Reading an antibody interface on a bacterial zinc-finger domain

A tyrosine in a loop between two cysteines is the landmark of this site, bringing an aromatic ring and a hydroxyl to a largely polar surface. The target is a bacterial transcription factor zinc-finger domain-containing protein, and the binder is an antibody Fv.

Target: MPLDYYEDDDDKGSAGRGGRKDFDCPECSANNPLDDALADGQEVLCNYCGCSFLVKATDDGRFKFREI

Starting VH and VL: VH: QVQLPESGPRLVKPSETLSLTCSVSGESINKKGRIWTWIRQHPGKGLEWIGNIYPSGRALYSPSLKTRLTISIDTSKNQFYLRLNSATAADTAVYYCARLLVESLPGEGSALYLDVWGQGTTVTVSS VL: DIVMTQSPLSLPVTPGEPASISCRSSQSLLDIFGNTNLDWYLQKPGQSPQLLIYLVSKRFSGVPDRFSGSGSGTYFTLKISRVEAEDVGVYYCMQPGFLPITFGQGTKVEIK

The two are predicted to dock like this:
Amino acid sequence: MPLDYYEDDDDKGSAGRGGRKDFDCPECSANNPLDDALADGQEVLCNYCGCSFLVKATDDGRFKFREI
Amino acid sequence: QVQLPESGPRLVKPSETLSLTCSVSGESINKKGRIWTWIRQHPGKGLEWIGNIYPSGRALYSPSLKTRLTISIDTSKNQFYLRLNSATAADTAVYYCARLLVESLPGEGSALYLDVWGQGTTVTVSS
Amino acid sequence: DIVMTQSPLSLPVTPGEPASISCRSSQSLLDIFGNTNLDWYLQKPGQSPQLLIYLVSKRFSGVPDRFSGSGSGTYFTLKISRVEAEDVGVYYCMQPGFLPITFGQGTKVEIK
């Protein structure tokens, strides 16, 4: 059963009005810059550990990650 | 203050399994940004990466050892483990556990480095 | 696999003089984010390795400023501006940014 990883304490995704253009890998914590802002339904890859995640926007403007 | 003592049998017979424990003291093994690592050094030779394990239990292995290698973690004991099956004399080495620290550089990627090492334990594979 | 090749493999030094060690990678270590993860480690006689430099040129906490790192792409250098007796041992470069993680073969620095 895949685990959902929530952004829990950090509104640092305050990449301003253009959206957040990075994520910290839920598995290894490595920062991964993105070309486009993080969005609901996006699939992202951690370039350091090779894990992939499905991104889901939450109602409070944060994101959760589900390993795929 | 973080320390990583290695332990396990120092003599292993050929064809048997080489088994080592790394005990993590001074911090929780599941603290974020830590990748737990096994490295070995053959007599008179350089360093060779064996594999990594994450607090989740996900492991990554050196391709040259992958078919014989299992790395595991027990967060309740604050320990991680190395198992190398079908040992041969070529596996004789000093084995180190180490912490690979992941430093997030927000918006700019990451730095990775082995900032804490165990003291090393010599394992000899011999009849 | 990225092969890391160090030169020289043996480096006799006189205390007080500079020393330089090179590390060449078989592929560029520049990642898609613009970072280069290239580390240097020292293993003193009878000891475990210890971190000196990460991200090519950043000194780890407590490392004397006589140690400096530089380079880009496939060619990197560790310099010791004035060698001290305590600097003897085997120096390794390592790249942790691409799997599998790989080390150079080591450069033994010793007093001549």

Numbering runs sequentially along each chain. All structures and binding outcomes here come from computer prediction, with nothing measured. Residues marked VH or VL are the antibody's, and the rest are the target's. Each variant is compared with the parent, the best design so far.

Initially, CDR-H3 and CDR-L1 meet at that tyrosine, Tyr48. CDR-H3 also hydrogen-bonds to Asp22, Asp24 and Asn31, while CDR-H2 lies against Glu27.

What does VH Y54F + VH S110R + VL F33L do?

Prediction: It ranks worse, with no reliable placement on the target. In the parent, VH Tyr54 rests on Glu27, Cys28 and Cys49, VH Ser110 on Ala30 and Tyr48, and VL Phe33 on Asn32, Pro33, Asn47 and Tyr48. Arginine may crowd the serine's space, but no replacement is isolated.

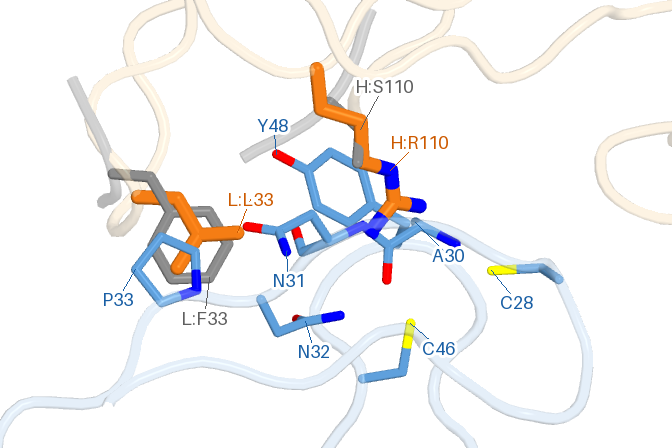
VL F33L and VH S110R overlaid on the parent's pose near Ala30, Asn31, Pro33 and Tyr48, with old side chains gray, new ones orange and target residues blue. Throughout, dashed lines are the polar contacts of just the one model drawn; the text goes by what most predictions agree on, which may be fewer bonds.

How does VH E108F, in CDR-H3, fare?

Prediction: It ranks about the same, and the parent stays. Glutamate and phenylalanine both hydrogen-bond to Asn31 through the backbone, which either residue can supply.

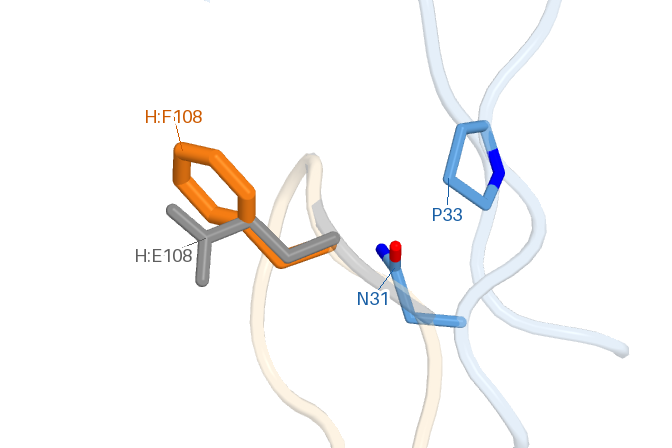
VH E108F beside Asn31 and Pro33.

What about a positive charge there, VH E108R?

Prediction: The ranking again holds level. The backbone bond to Asn31 persists with acidic, aromatic and basic residues, suggesting that this side chain contributes little.

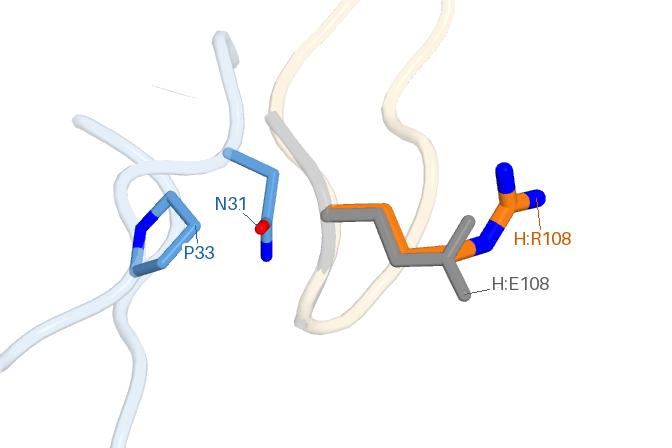
VH E108R beside Asn31 and Pro33.

Where does VH R58I + VH S110V + VL F33K rank?

Prediction: Worse, and its binding position is uncertain. VH Arg58 lies against Glu27 and Cys51 in the parent, and isoleucine removes a charge suited to that acidic neighbor. Valine adds branching beside Ala30, and lysine brings charge to the Pro33 and Tyr48 patch. Any could contribute.

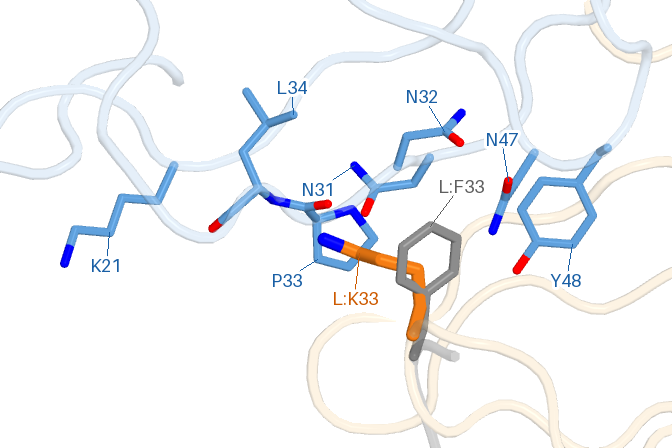
VL F33K overlaid on the parent's pose near Asn32, Pro33, Asn47 and Tyr48.

What follows from VH L101I, in CDR-H3?

Prediction: The ranking is essentially unchanged, so the starting design remains the parent. Neither isomer keeps a lasting contact with the target.

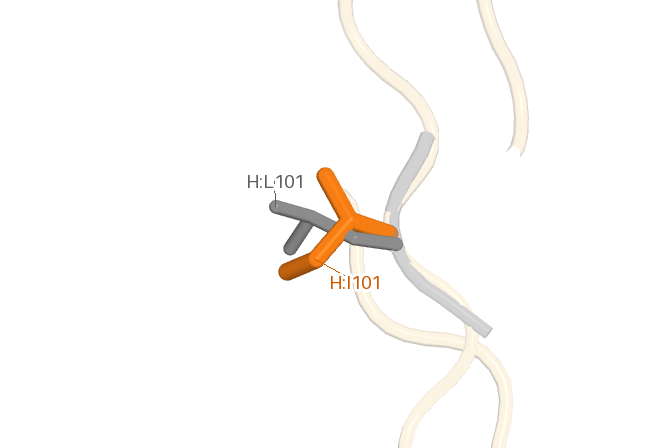
VH L101I, with no target residue near enough to draw.

How does VL N35L, in CDR-L1, compare?

Prediction: This variant ranks better and becomes the parent. Both side chains only graze Tyr48, and VH Arg58 loses its contact with Glu27, so the contacts do not explain the gain. Leucine may offer the ring a more hydrophobic border.

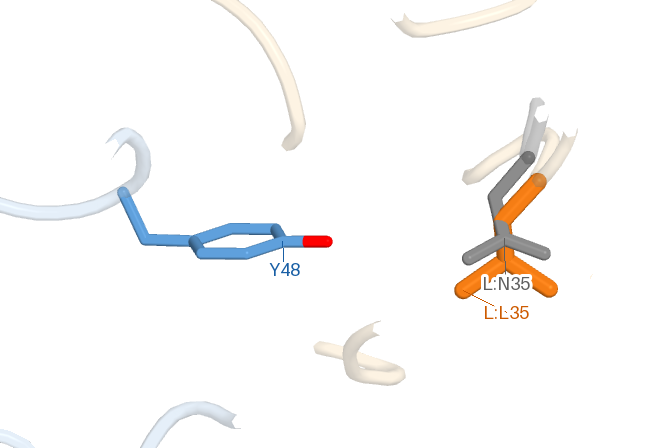
VL N35L next to Tyr48.

What is the effect of VL F60A, in CDR-L2?

Prediction: It ranks alongside the parent and is not kept. Neither the ring nor the methyl group engages the target consistently, so there is apparently little to lose.

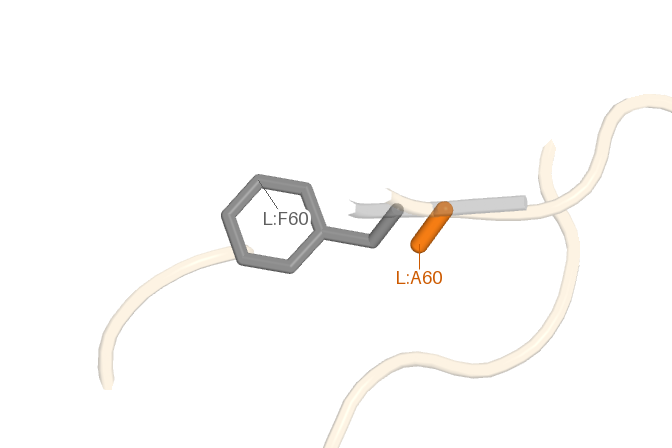
VL F60A, with no target residue within drawing range.

What happens with VH L105P, in CDR-H3?

Prediction: There is no real change, and VH Leu105 stays. Both residues merely brush Asn31. Neighboring VH Ser104 trades its hydrogen bond to Asp24 for bonds to the Ser29 and Asn31 backbone, while VH Tyr54 leaves Cys49. These shifts may cancel out.

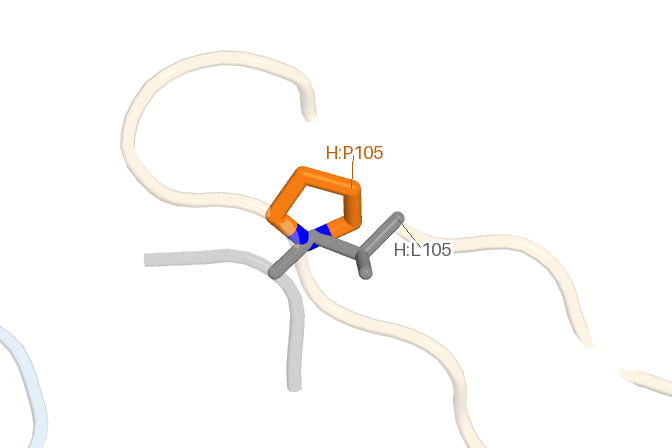
VH L105P, with no target residue close enough to show.

How does VL F33P rank?

Prediction: Better, making it the new parent. Proline gives up phenylalanine's contact with Asn32 but keeps Pro33, Asn47 and Tyr48, and VL Asp31 now nestles against Tyr48. A compact ring that restricts the backbone may settle CDR-L1 around the tyrosine.

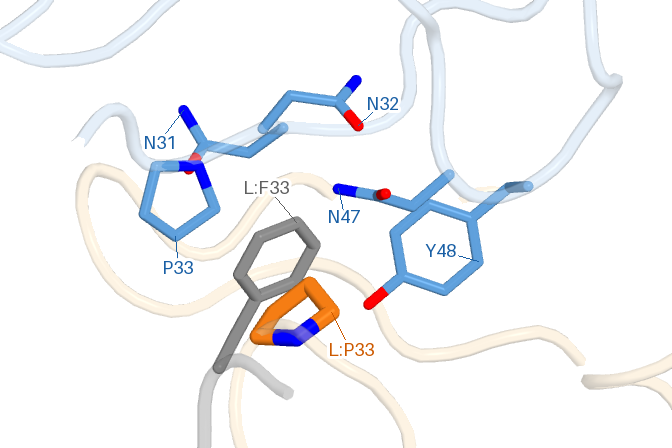
VL F33P among Asn32, Pro33, Asn47 and Tyr48.

What does VH G33F + VH G109R + VH L112F bring?

Prediction: It ranks far worse, and no dependable pose emerges. In the parent, the backbones of VH Gly33 and VH Gly109 bond to Ser29 and Asn31 respectively, and VH Leu112 touches Tyr48. Added bulk could obstruct these close approaches, though the replacements' effects cannot be separated.

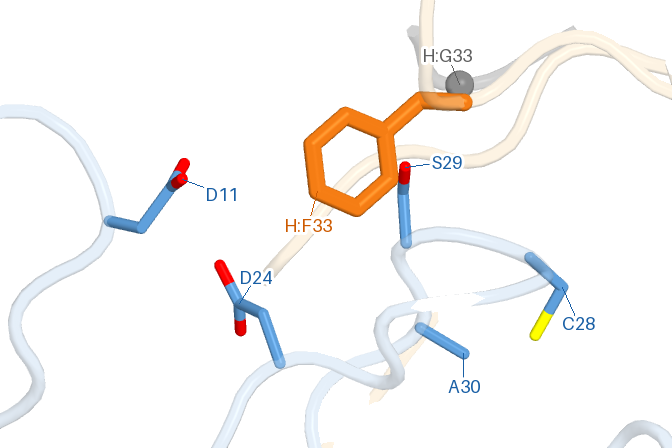
VH G33F overlaid on the parent's pose near Asp24, Cys28, Ser29 and Ala30.

How does VH L105S + VH S110L + VL L35Y turn out?

Prediction: The variant ranks far worse and cannot be placed with confidence. VH Leu105 and VL Leu35 only skim the target in the parent, whereas VH Ser110 sits against Ala30 and Tyr48. Every variant so far that enlarges this serine ranks worse, suggesting limited room, but each carries other replacements.

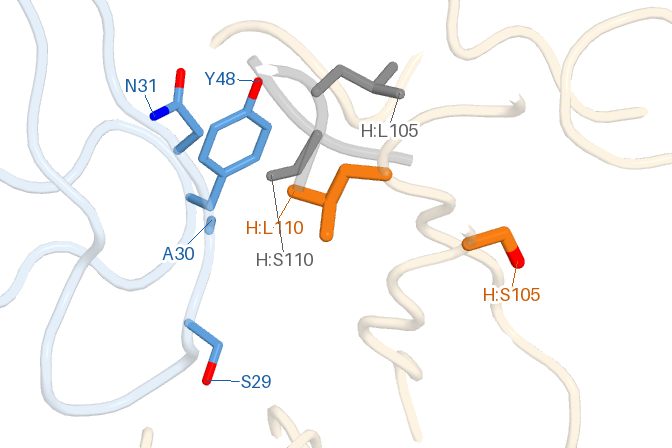
VH S110L and VH L105S with Ser29, Ala30, Asn31 and Tyr48.

What comes of VH S56F + VH G107L + VH S110A?

Prediction: It ranks better, and all three pass into the parent. VH Phe56 leans on Glu27 where serine made a hydrogen bond. VH Leu107 keeps glycine's backbone bonds to Asp22 and Asn31 and adds packing against Ser14, Lys21 and Asp22. VH Ala110 loses serine's bond to the Asn31 backbone but retains the Ala30 and Tyr48 contacts.

Elsewhere, VH Tyr54 leaves Glu27, VH Arg58 leaves Cys51, and VH Glu108 releases Asn31. The leucine's added surface may help, but this variant cannot assign credit.

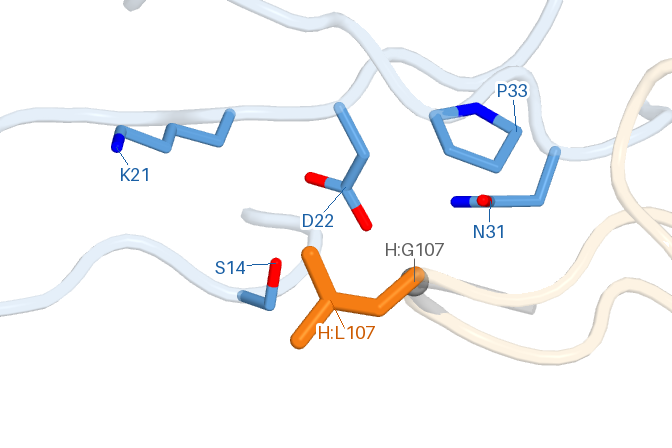
VH G107L among Ser14, Lys21, Asp22 and Asn31.

What does the reversal VH A110S do?

Prediction: It ranks worse, so alanine stays. Serine restores the bond to the Asn31 backbone, VH Gly109 bonds to Asn31, VH Arg58 regains Cys51, and VH Lys32 forms a salt bridge with Asp8. These gains do not account for the drop. Perhaps burying a hydroxyl between Ala30 and Tyr48 costs more than its hydrogen bond repays.

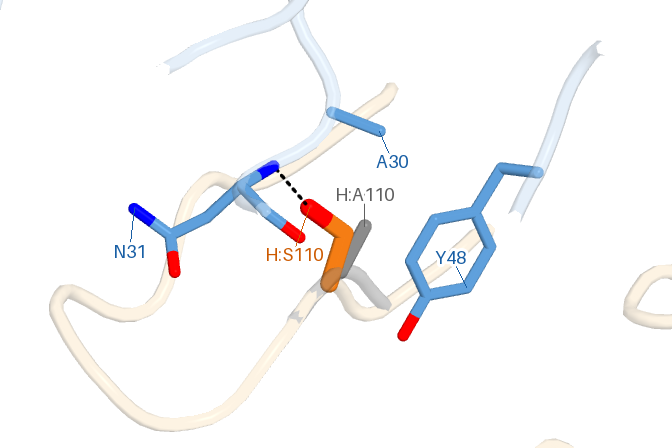
VH A110S beside Ala30, Asn31 and Tyr48.

How does VH F56S + VH L101I + VL L99Y compare?

Prediction: This combination ranks better and takes over as parent. VH Ser56 again hydrogen-bonds to Glu27, a plausible advantage over a ring beside a carboxylate. VH Tyr54 regains Glu27, while VH Leu107 loses Ser14. VH Ile101 still has no lasting target contact, and VL Tyr99 in CDR-L3 just reaches Tyr48, where leucine made no consistent contact. Which replacement matters most is unresolved.

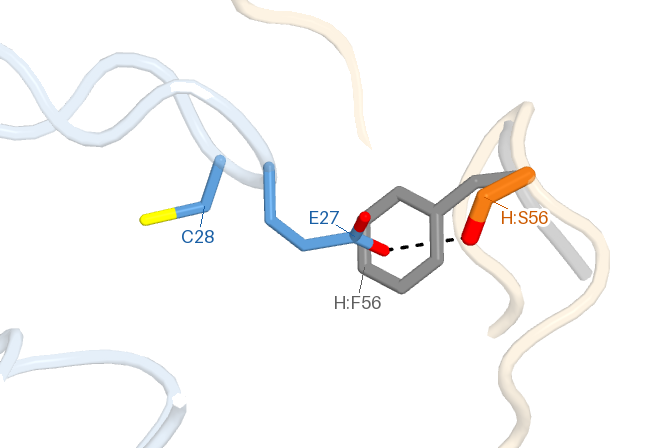
VH F56S beside Glu27 and Cys28.

What is the result of VH P106E, in CDR-H3?

Prediction: It ranks worse and is dropped. Proline lightly touches Asp22 and Asn31, whereas glutamate puts a negative charge close to Asp22. Repulsion, perhaps with lost loop rigidity, seems to outweigh new bonds from VH Ser104 and VH Glu108 to Asn31.

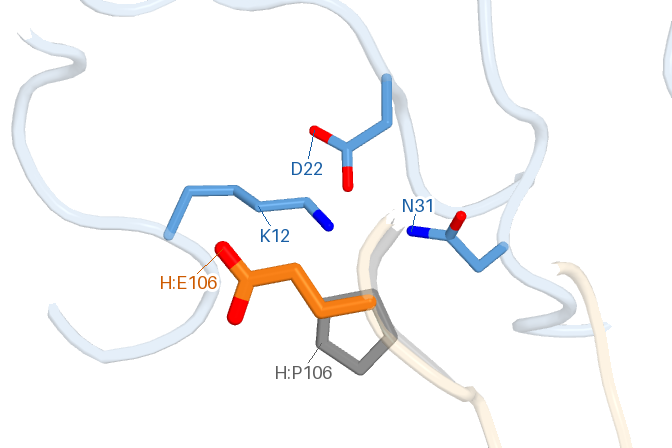
VH P106E near Lys12, Asp22 and Asn31.

Where does VH G33Y + VH P106L + VH G109Q land?

Prediction: It ranks far worse, without a trustworthy pose. In the parent, VH Gly33 bonds to Ser29, VH Pro106 borders Asp22, and VH Gly109 skims Asn31, Pro33 and Tyr48. Both variants that replace these glycines fall sharply, which fits crowding or altered backbone shape without singling out either position.

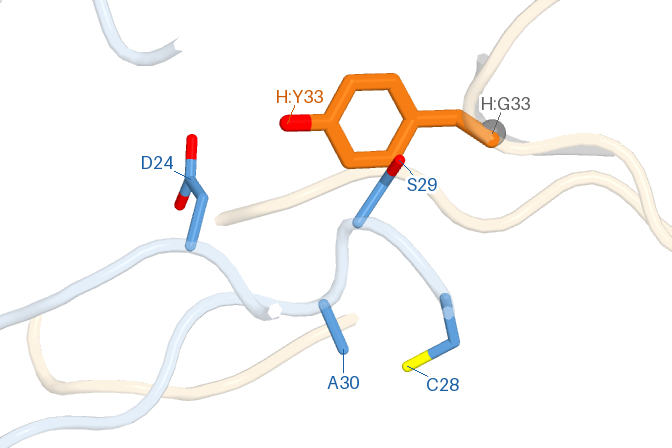
VH G33Y overlaid on the parent's pose near Asp24, Cys28, Ser29 and Ala30.

The best design overall carries VH L101I + VH G107L + VH S110A + VL F33P + VL N35L + VL L99Y. It ranks far better than the start, with a confidently predicted interface.

Final VH and VL: VH: QVQLPESGPRLVKPSETLSLTCSVSGESINKKGRIWTWIRQHPGKGLEWIGNIYPSGRALYSPSLKTRLTISIDTSKNQFYLRLNSATAADTAVYYCARLIVESLPLEGAALYLDVWGQGTTVTVSS VL: DIVMTQSPLSLPVTPGEPASISCRSSQSLLDIPGLTNLDWYLQKPGQSPQLLIYLVSKRFSGVPDRFSGSGSGTYFTLKISRVEAEDVGVYYCMQPGFYPITFGQGTKVEIK

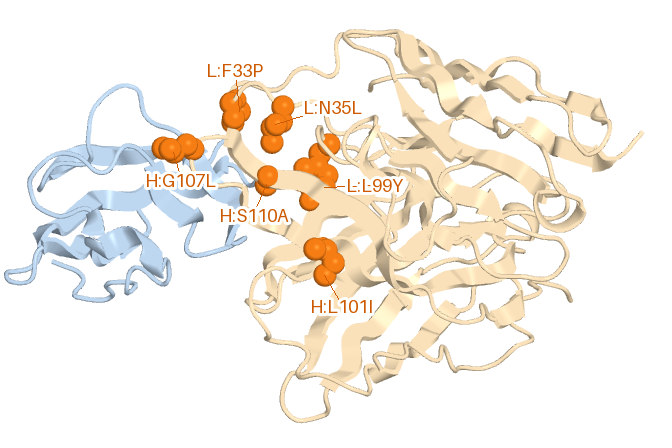
The whole final complex, with the target pale blue, the binder pale orange and side chains differing from the start as orange spheres.

Around Tyr48, the predictions favor compact nonpolar residues: VH Ala110 against Ala30, VL Pro33 against Pro33 and Asn47, and VL Leu35 at the edge, each supported by a single replacement. VL Asp31 supplies a hydrogen bond to the tyrosine, and VL Ile32 covers Asn47.

The acidic residues have polar or positive partners in the final model. VH Ser56 bonds to Glu27 and VH Ser104 to Asp24, while VH Arg58 forms salt bridges with Glu27 and Glu67, and VH Lys32 with Asp9. Packing comes from VH Tyr54 on Cys28 and Cys49, VH Val102 on Ala30, and VH Leu107 on Lys21 and Asp22.

The predictions tolerate varied side chains at VH position 108 but disfavor negative charge at VH 106. On the weaker evidence of combined replacements, they also favor keeping VH Gly33 and VH Gly109 and avoiding bulk at VH 110.